Designing a minibinder for a Bacillaceae immunity protein

An asparagine on one of the target's helices reaches across to the starting binder and hydrogen-bonds to the backbone of a strand. The same site offers two histidines and several acidic side chains. The target is a contact-dependent growth inhibition system immunity protein from Bacillaceae, and its partner here is a 78-residue minibinder.

Target sequence: MKSKSFDDLENFLTAHFHQDIVSPDEELKEFVNSVSEKRILLIANEIIYFLAENISNEEKDYFIEECCELYFPSLGVTPIQWLENVAQKLENAIQREN

Starting design: MELVESFSLEYEDAVVYAFIYRDGDTYSYEILVRAGDGGNEESYFFPIGATSLEYVRRLAYRAALRYLRRAVRRLRAQ

The binder initially meets the target with its fourth strand, the following loop and its helix. Each trial makes one or more substitutions in the current lead, the best binder so far, and is judged against it. All structures and outcomes here are computed predictions, not laboratory measurements.

Trial 1. Problem: What happens on changing arginine 62 to tyrosine and arginine 70 to lysine, both in the helix? Solution: The pair is computed to be unfavorable. Position 62 trades a salt bridge with target Glu27 for packing against His18 and a hydrogen bond to Asp20, while Lys70 pairs with target Glu10. The binder shifts, losing contacts with target Ala15, Val35 and Arg39, which may outweigh the gains.

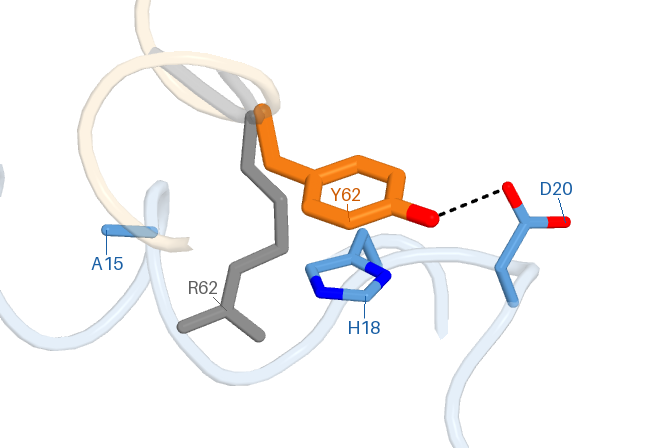
Arginine 62 to tyrosine, with the old binder overlaid on the new pose: old side chain gray, new orange, and target Ala15, His18 and Asp20 blue. Throughout, dashed lines are the polar contacts of just the one model drawn; the text follows the consensus of the predictions, so the two can differ.

Trial 2. Problem: What if arginine 70 to lysine instead accompanies threonine 26 to leucine, in the third strand? Solution: Computed binding goes up sharply, and both substitutions are carried forward. Neither position had a steady contact before. Now Leu26 grazes target Ser36 and Lys70 forms a salt bridge with target Glu69, though neither can be credited alone.

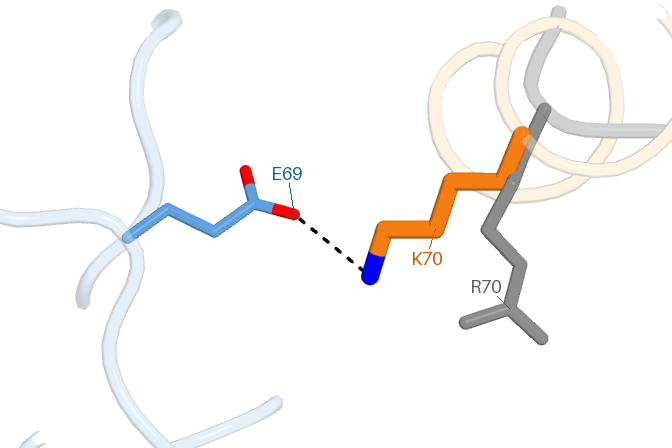
Arginine 70 to lysine, beside target Glu69.

Trial 3. Problem: How does arginine 66 to histidine fare in the helix? Solution: It is predicted to be advantageous and joins the current lead. Arg66 touched target His18 and hydrogen-bonded to the Thr14 backbone; His66 rests against target Thr14 and hydrogen-bonds to Glu10. The binder repositions, gaining strand contacts with target Asp7 and Asn11 while losing others, so the benefit may come from the overall fit.

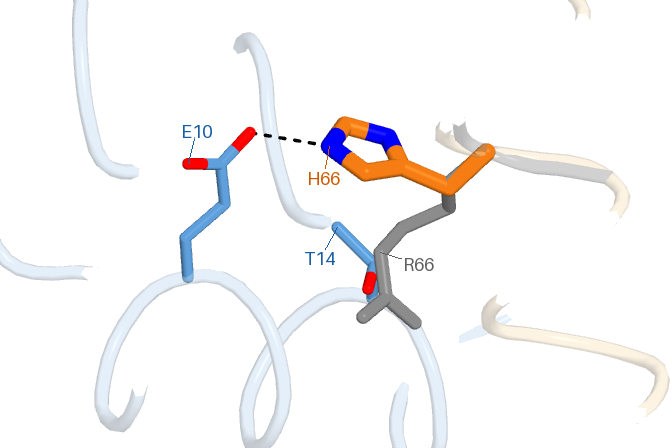
Arginine 66 to histidine near target Glu10 and Thr14, with the old binder overlaid on the new pose.

Trial 4. Problem: What does tyrosine 44 to phenylalanine do in the fourth strand? Solution: Computed binding is essentially unchanged, and the current lead stays. Either ring lies against target Asp7, suggesting that the hydroxyl adds little.

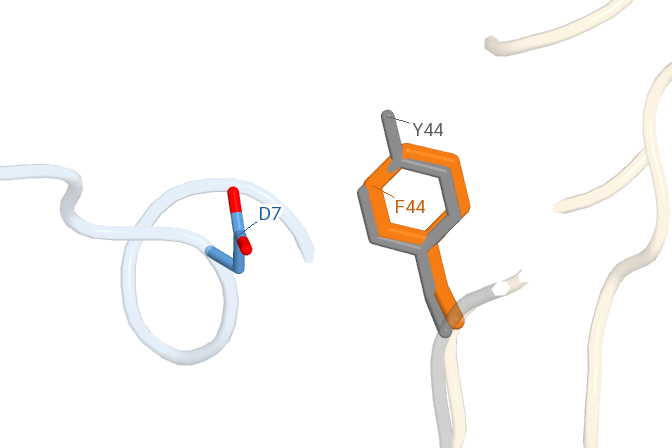
Tyrosine 44 to phenylalanine, beside target Asp7.

Trial 5. Problem: What about tyrosine 44 to glutamate, with threonine 51 to aspartate in the loop? Solution: The pair is predicted to be tolerated, but brings no clear gain and is not kept. Glu44 puts negative charge beside target Asp7, and position 51 loses its hydrogen bonds to target Ser34. New interactions, including a salt bridge from binder Arg62 to target Glu27, may compensate.

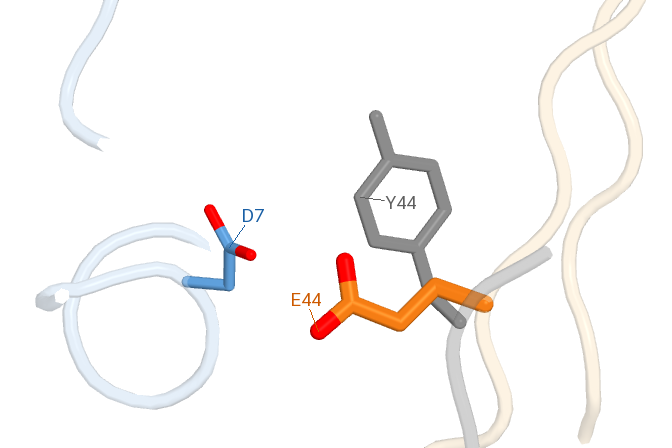
Tyrosine 44 to glutamate, beside target Asp7.

Trial 6. Problem: How does the helix take leucine 59 to tyrosine plus tyrosine 67 to phenylalanine? Solution: The calculation strongly disfavors them. Position 59 adds target Ala15 to its His16 contact, while position 67 loses its light touch on target Asp7 and Glu10. Crowding at 59 is plausible, but the two effects cannot be separated here.

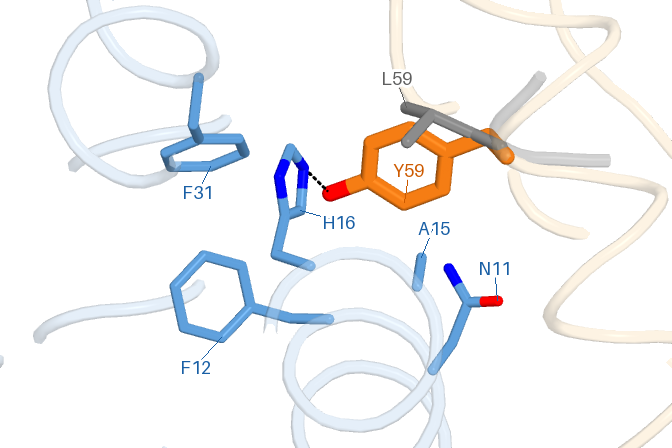
Leucine 59 to tyrosine, among target Asn11, Phe12, Ala15, His16 and Phe31.

Trial 7. Problem: What follows from arginine 62 to leucine? Solution: Computed binding goes down steeply. Leucine preserves the packing against target Ala15 and His18 but cannot make the current lead's salt bridge to Asp20. The positive charge therefore seems important.

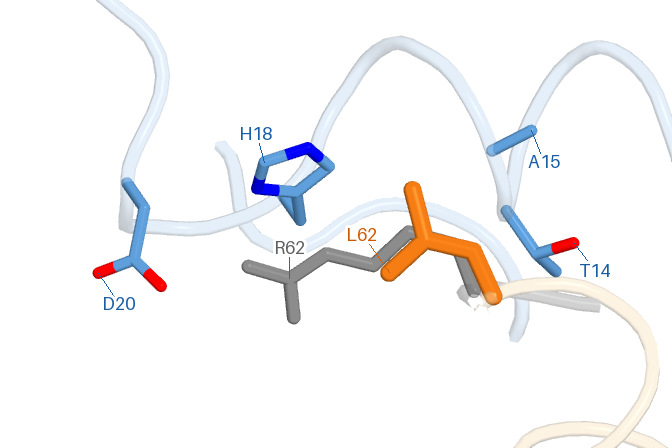
Arginine 62 to leucine, near target Thr14, Ala15, His18 and Asp20.

Trial 8. Problem: What is the effect of arginine 69 to proline, further along the helix? Solution: It is predicted to be severely damaging. Neither residue holds a steady target contact, yet binder Phe46 loses touch with target Asp7. Proline lacks the backbone hydrogen that a helix uses for bonding, so it probably distorts the binder.

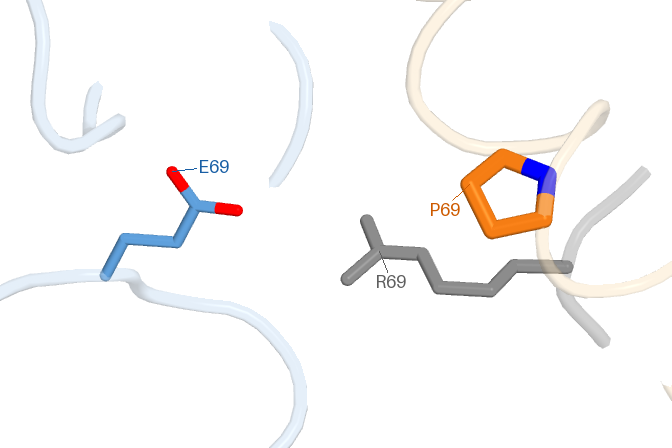
Binder arginine 69 to proline, shown with target Glu69.

Trial 9. Problem: How does arginine 58 to lysine, also in the helix, compare? Solution: It is computed to be highly unfavorable. Both residues form a salt bridge with target Glu30, although binder His66 loses its packing against target Glu10. Arginine's longer reach may matter, but the contacts do not explain so large a drop.

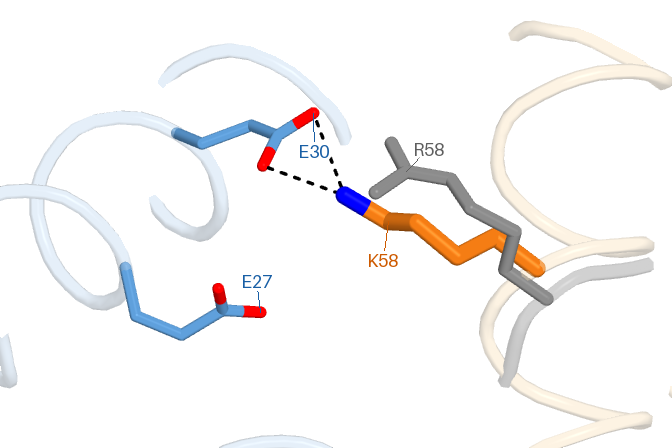
Arginine 58 to lysine, near target Glu27 and Glu30.

Trial 10. Problem: What comes of phenylalanine 46 to leucine in the fourth strand? Solution: Computed binding falls a long way. The ring spanned target Asp7, Asp8 and Asn11, whereas leucine reaches only Asn11. A broad, flat side chain appears to cover this helix surface better.

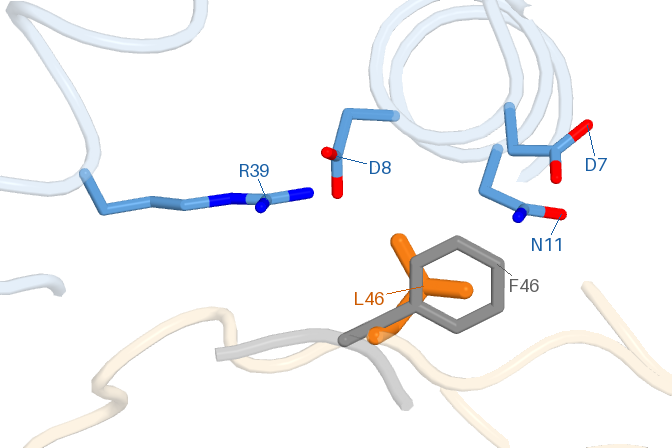
Phenylalanine 46 to leucine, near target Asp7, Asp8, Asn11 and Arg39.

Trial 11. Problem: What if alanine 50 to serine, in the loop, is paired with arginine 62 to tyrosine? Solution: The combination is disfavored by the calculation. Ser50 turns a faint contact into a hydrogen bond with the target's Ser34 backbone, but the loop loses its backbone-to-backbone bonds to Ser34 and Ser36. Tyr62 replaces the salt bridge to target Asp20 with a hydrogen bond. Either loss could be responsible.

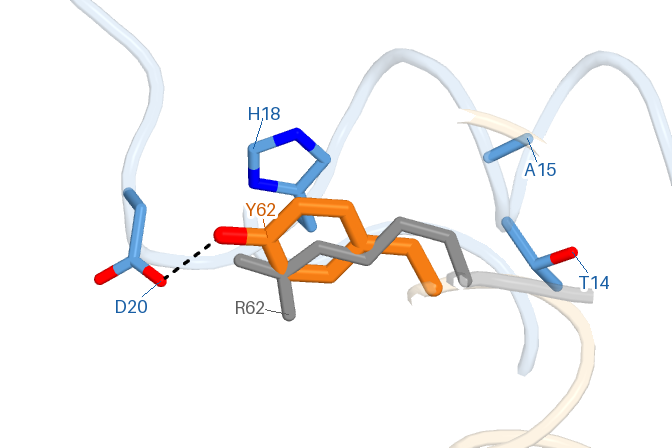
Arginine 62 to tyrosine, near target Thr14, Ala15, His18 and Asp20.

Trial 12. Problem: How does the loop respond to isoleucine 48 to valine? Solution: The substitution is predicted to be very damaging. Isoleucine brushed target Asn11, Val35, Ser36 and Arg39; valine settles against Arg39. Binder Phe46 and Tyr55 lose contact with target Asp8 and Val35, respectively, hinting that isoleucine helps position its neighbors.

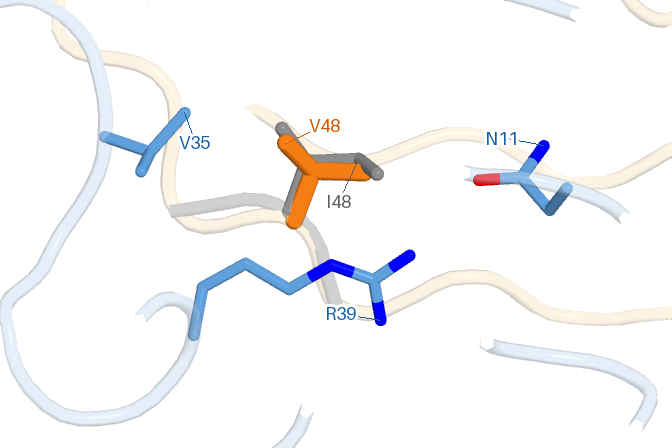
Isoleucine 48 to valine, near target Asn11, Val35 and Arg39.

Trial 13. Problem: What does tyrosine 29 to glutamine do in the third strand? Solution: It is computed to be favorable and enters the current lead. Both side chains hydrogen-bond to target Asn11, so the contacts leave the gain unexplained. The smaller, more flexible glutamine may make that bond more comfortably.

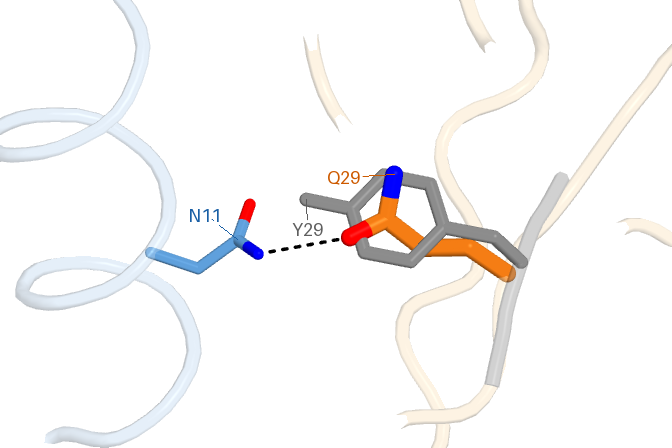
Tyrosine 29 to glutamine, beside target Asn11.

Trial 14. Problem: What about isoleucine 48 to methionine? Solution: The calculation heavily disfavors it. Methionine keeps the same glancing contacts, while binder Thr51 loses packing against target Ser34. Together with the valine result, this suggests that the loop needs both isoleucine's size and its branching.

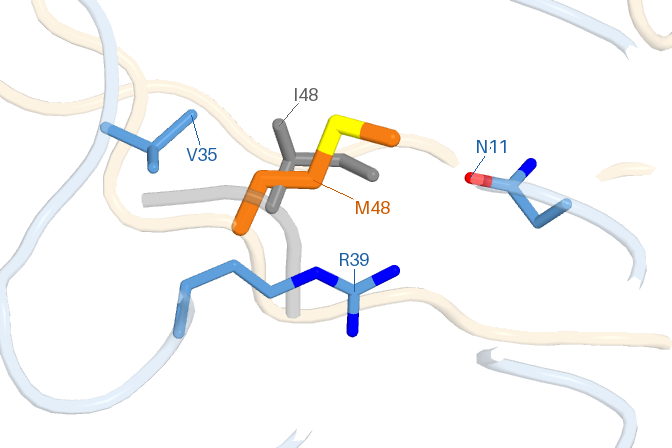
Isoleucine 48 to methionine, near target Asn11, Val35 and Arg39.

Trial 15. Problem: How does leucine 59 to phenylalanine fare? Solution: Computed binding goes down sharply. The ring adds target Asn11 and Phe12 to leucine's contacts with Ala15 and His16, but binder Gln29 loses its hydrogen bond to target Asn11. As may be true of tyrosine here, the ring seems too bulky.

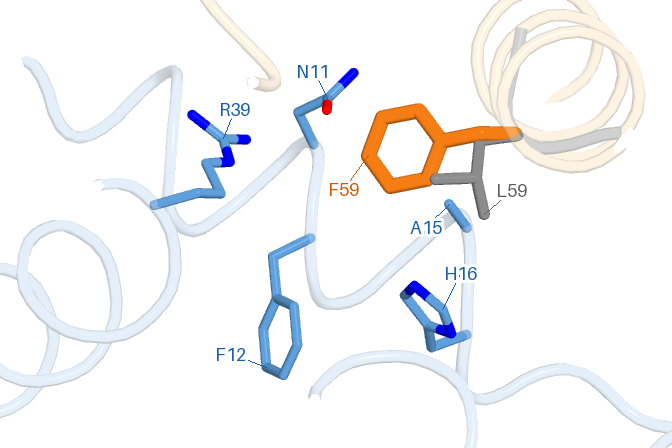
Leucine 59 to phenylalanine, among target Asn11, Phe12, Ala15, His16 and Arg39.

Trial 16. Problem: What happens with phenylalanine 46 to valine? Solution: It is predicted to be highly damaging. The binder can no longer be placed reliably, so its contacts are unknown. Valine is presumably too small to replace the ring across target Asp7, Asp8 and Asn11.

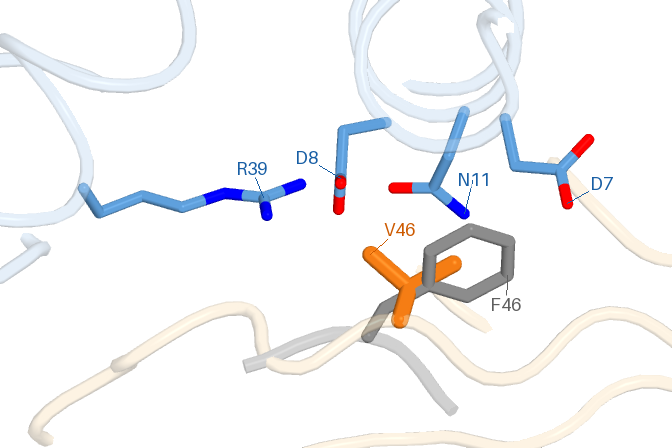
Phenylalanine 46 to valine, shown with target Asp7, Asp8, Asn11 and Arg39.

Trial 17. Problem: What does proline 47 to aspartate do in the loop? Solution: Computed binding holds about level, and the current lead stays. Proline skimmed target Asp8, Arg39 and Leu42, while aspartate forms a salt bridge with target Lys38. The cost of shedding water or loosening the loop may cancel that gain.

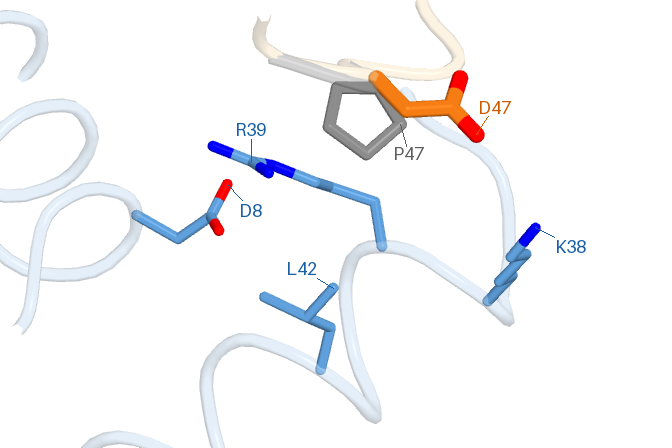
Proline 47 to aspartate, near target Asp8, Lys38, Arg39 and Leu42.

The best design comes from trial 13 and is strongly favored over the start by the calculation. It carries threonine 26 to leucine, tyrosine 29 to glutamine, arginine 66 to histidine and arginine 70 to lysine.

Final design: MELVESFSLEYEDAVVYAFIYRDGDLYSQEILVRAGDGGNEESYFFPIGATSLEYVRRLAYRAALHYLRKAVRRLRAQ

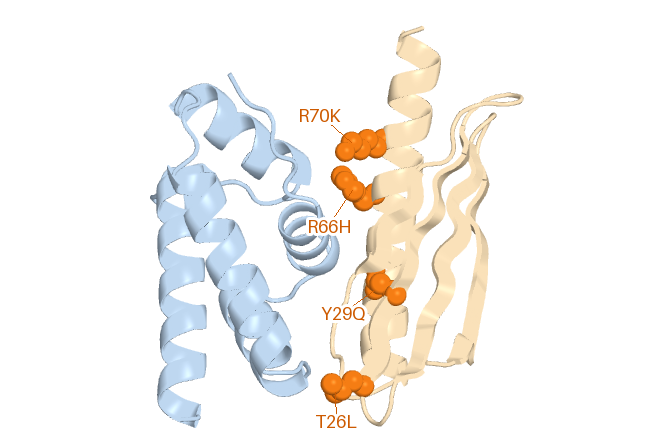
The final complex, with the target pale blue, the binder pale orange and side chains that differ from the start as orange spheres.

So what does this target want? On the binder's strands, the predictions favor a broad ring at 46, covering target Asp7, Asp8 and Asn11, and glutamine at 29, hydrogen-bonded to that asparagine. In the loop they favor isoleucine at 48, with binder Gly49 and Thr51 bonding to the backbone of target Ser36 and Ser34. Binder positions 44 and 47 appear more forgiving.

Along the binder's helix, the favored pattern sets positive charges opposite acids: Arg58, Arg62, Lys70 and Arg73 meet target Glu30, Asp20, Glu10 and Glu66, respectively, in the final model. Binder Tyr55 covers target Glu30, Ser34 and Val35, a leucine at 59 fits against target Ala15 and His16, and a histidine at 66 bonds to target Glu10.

The predictions argue against smaller aliphatic residues at 46, valine or methionine at 48, lysine at 58, aromatic rings at 59, uncharged residues at 62 and proline within the helix. Extra contacts alone do not guarantee better computed binding.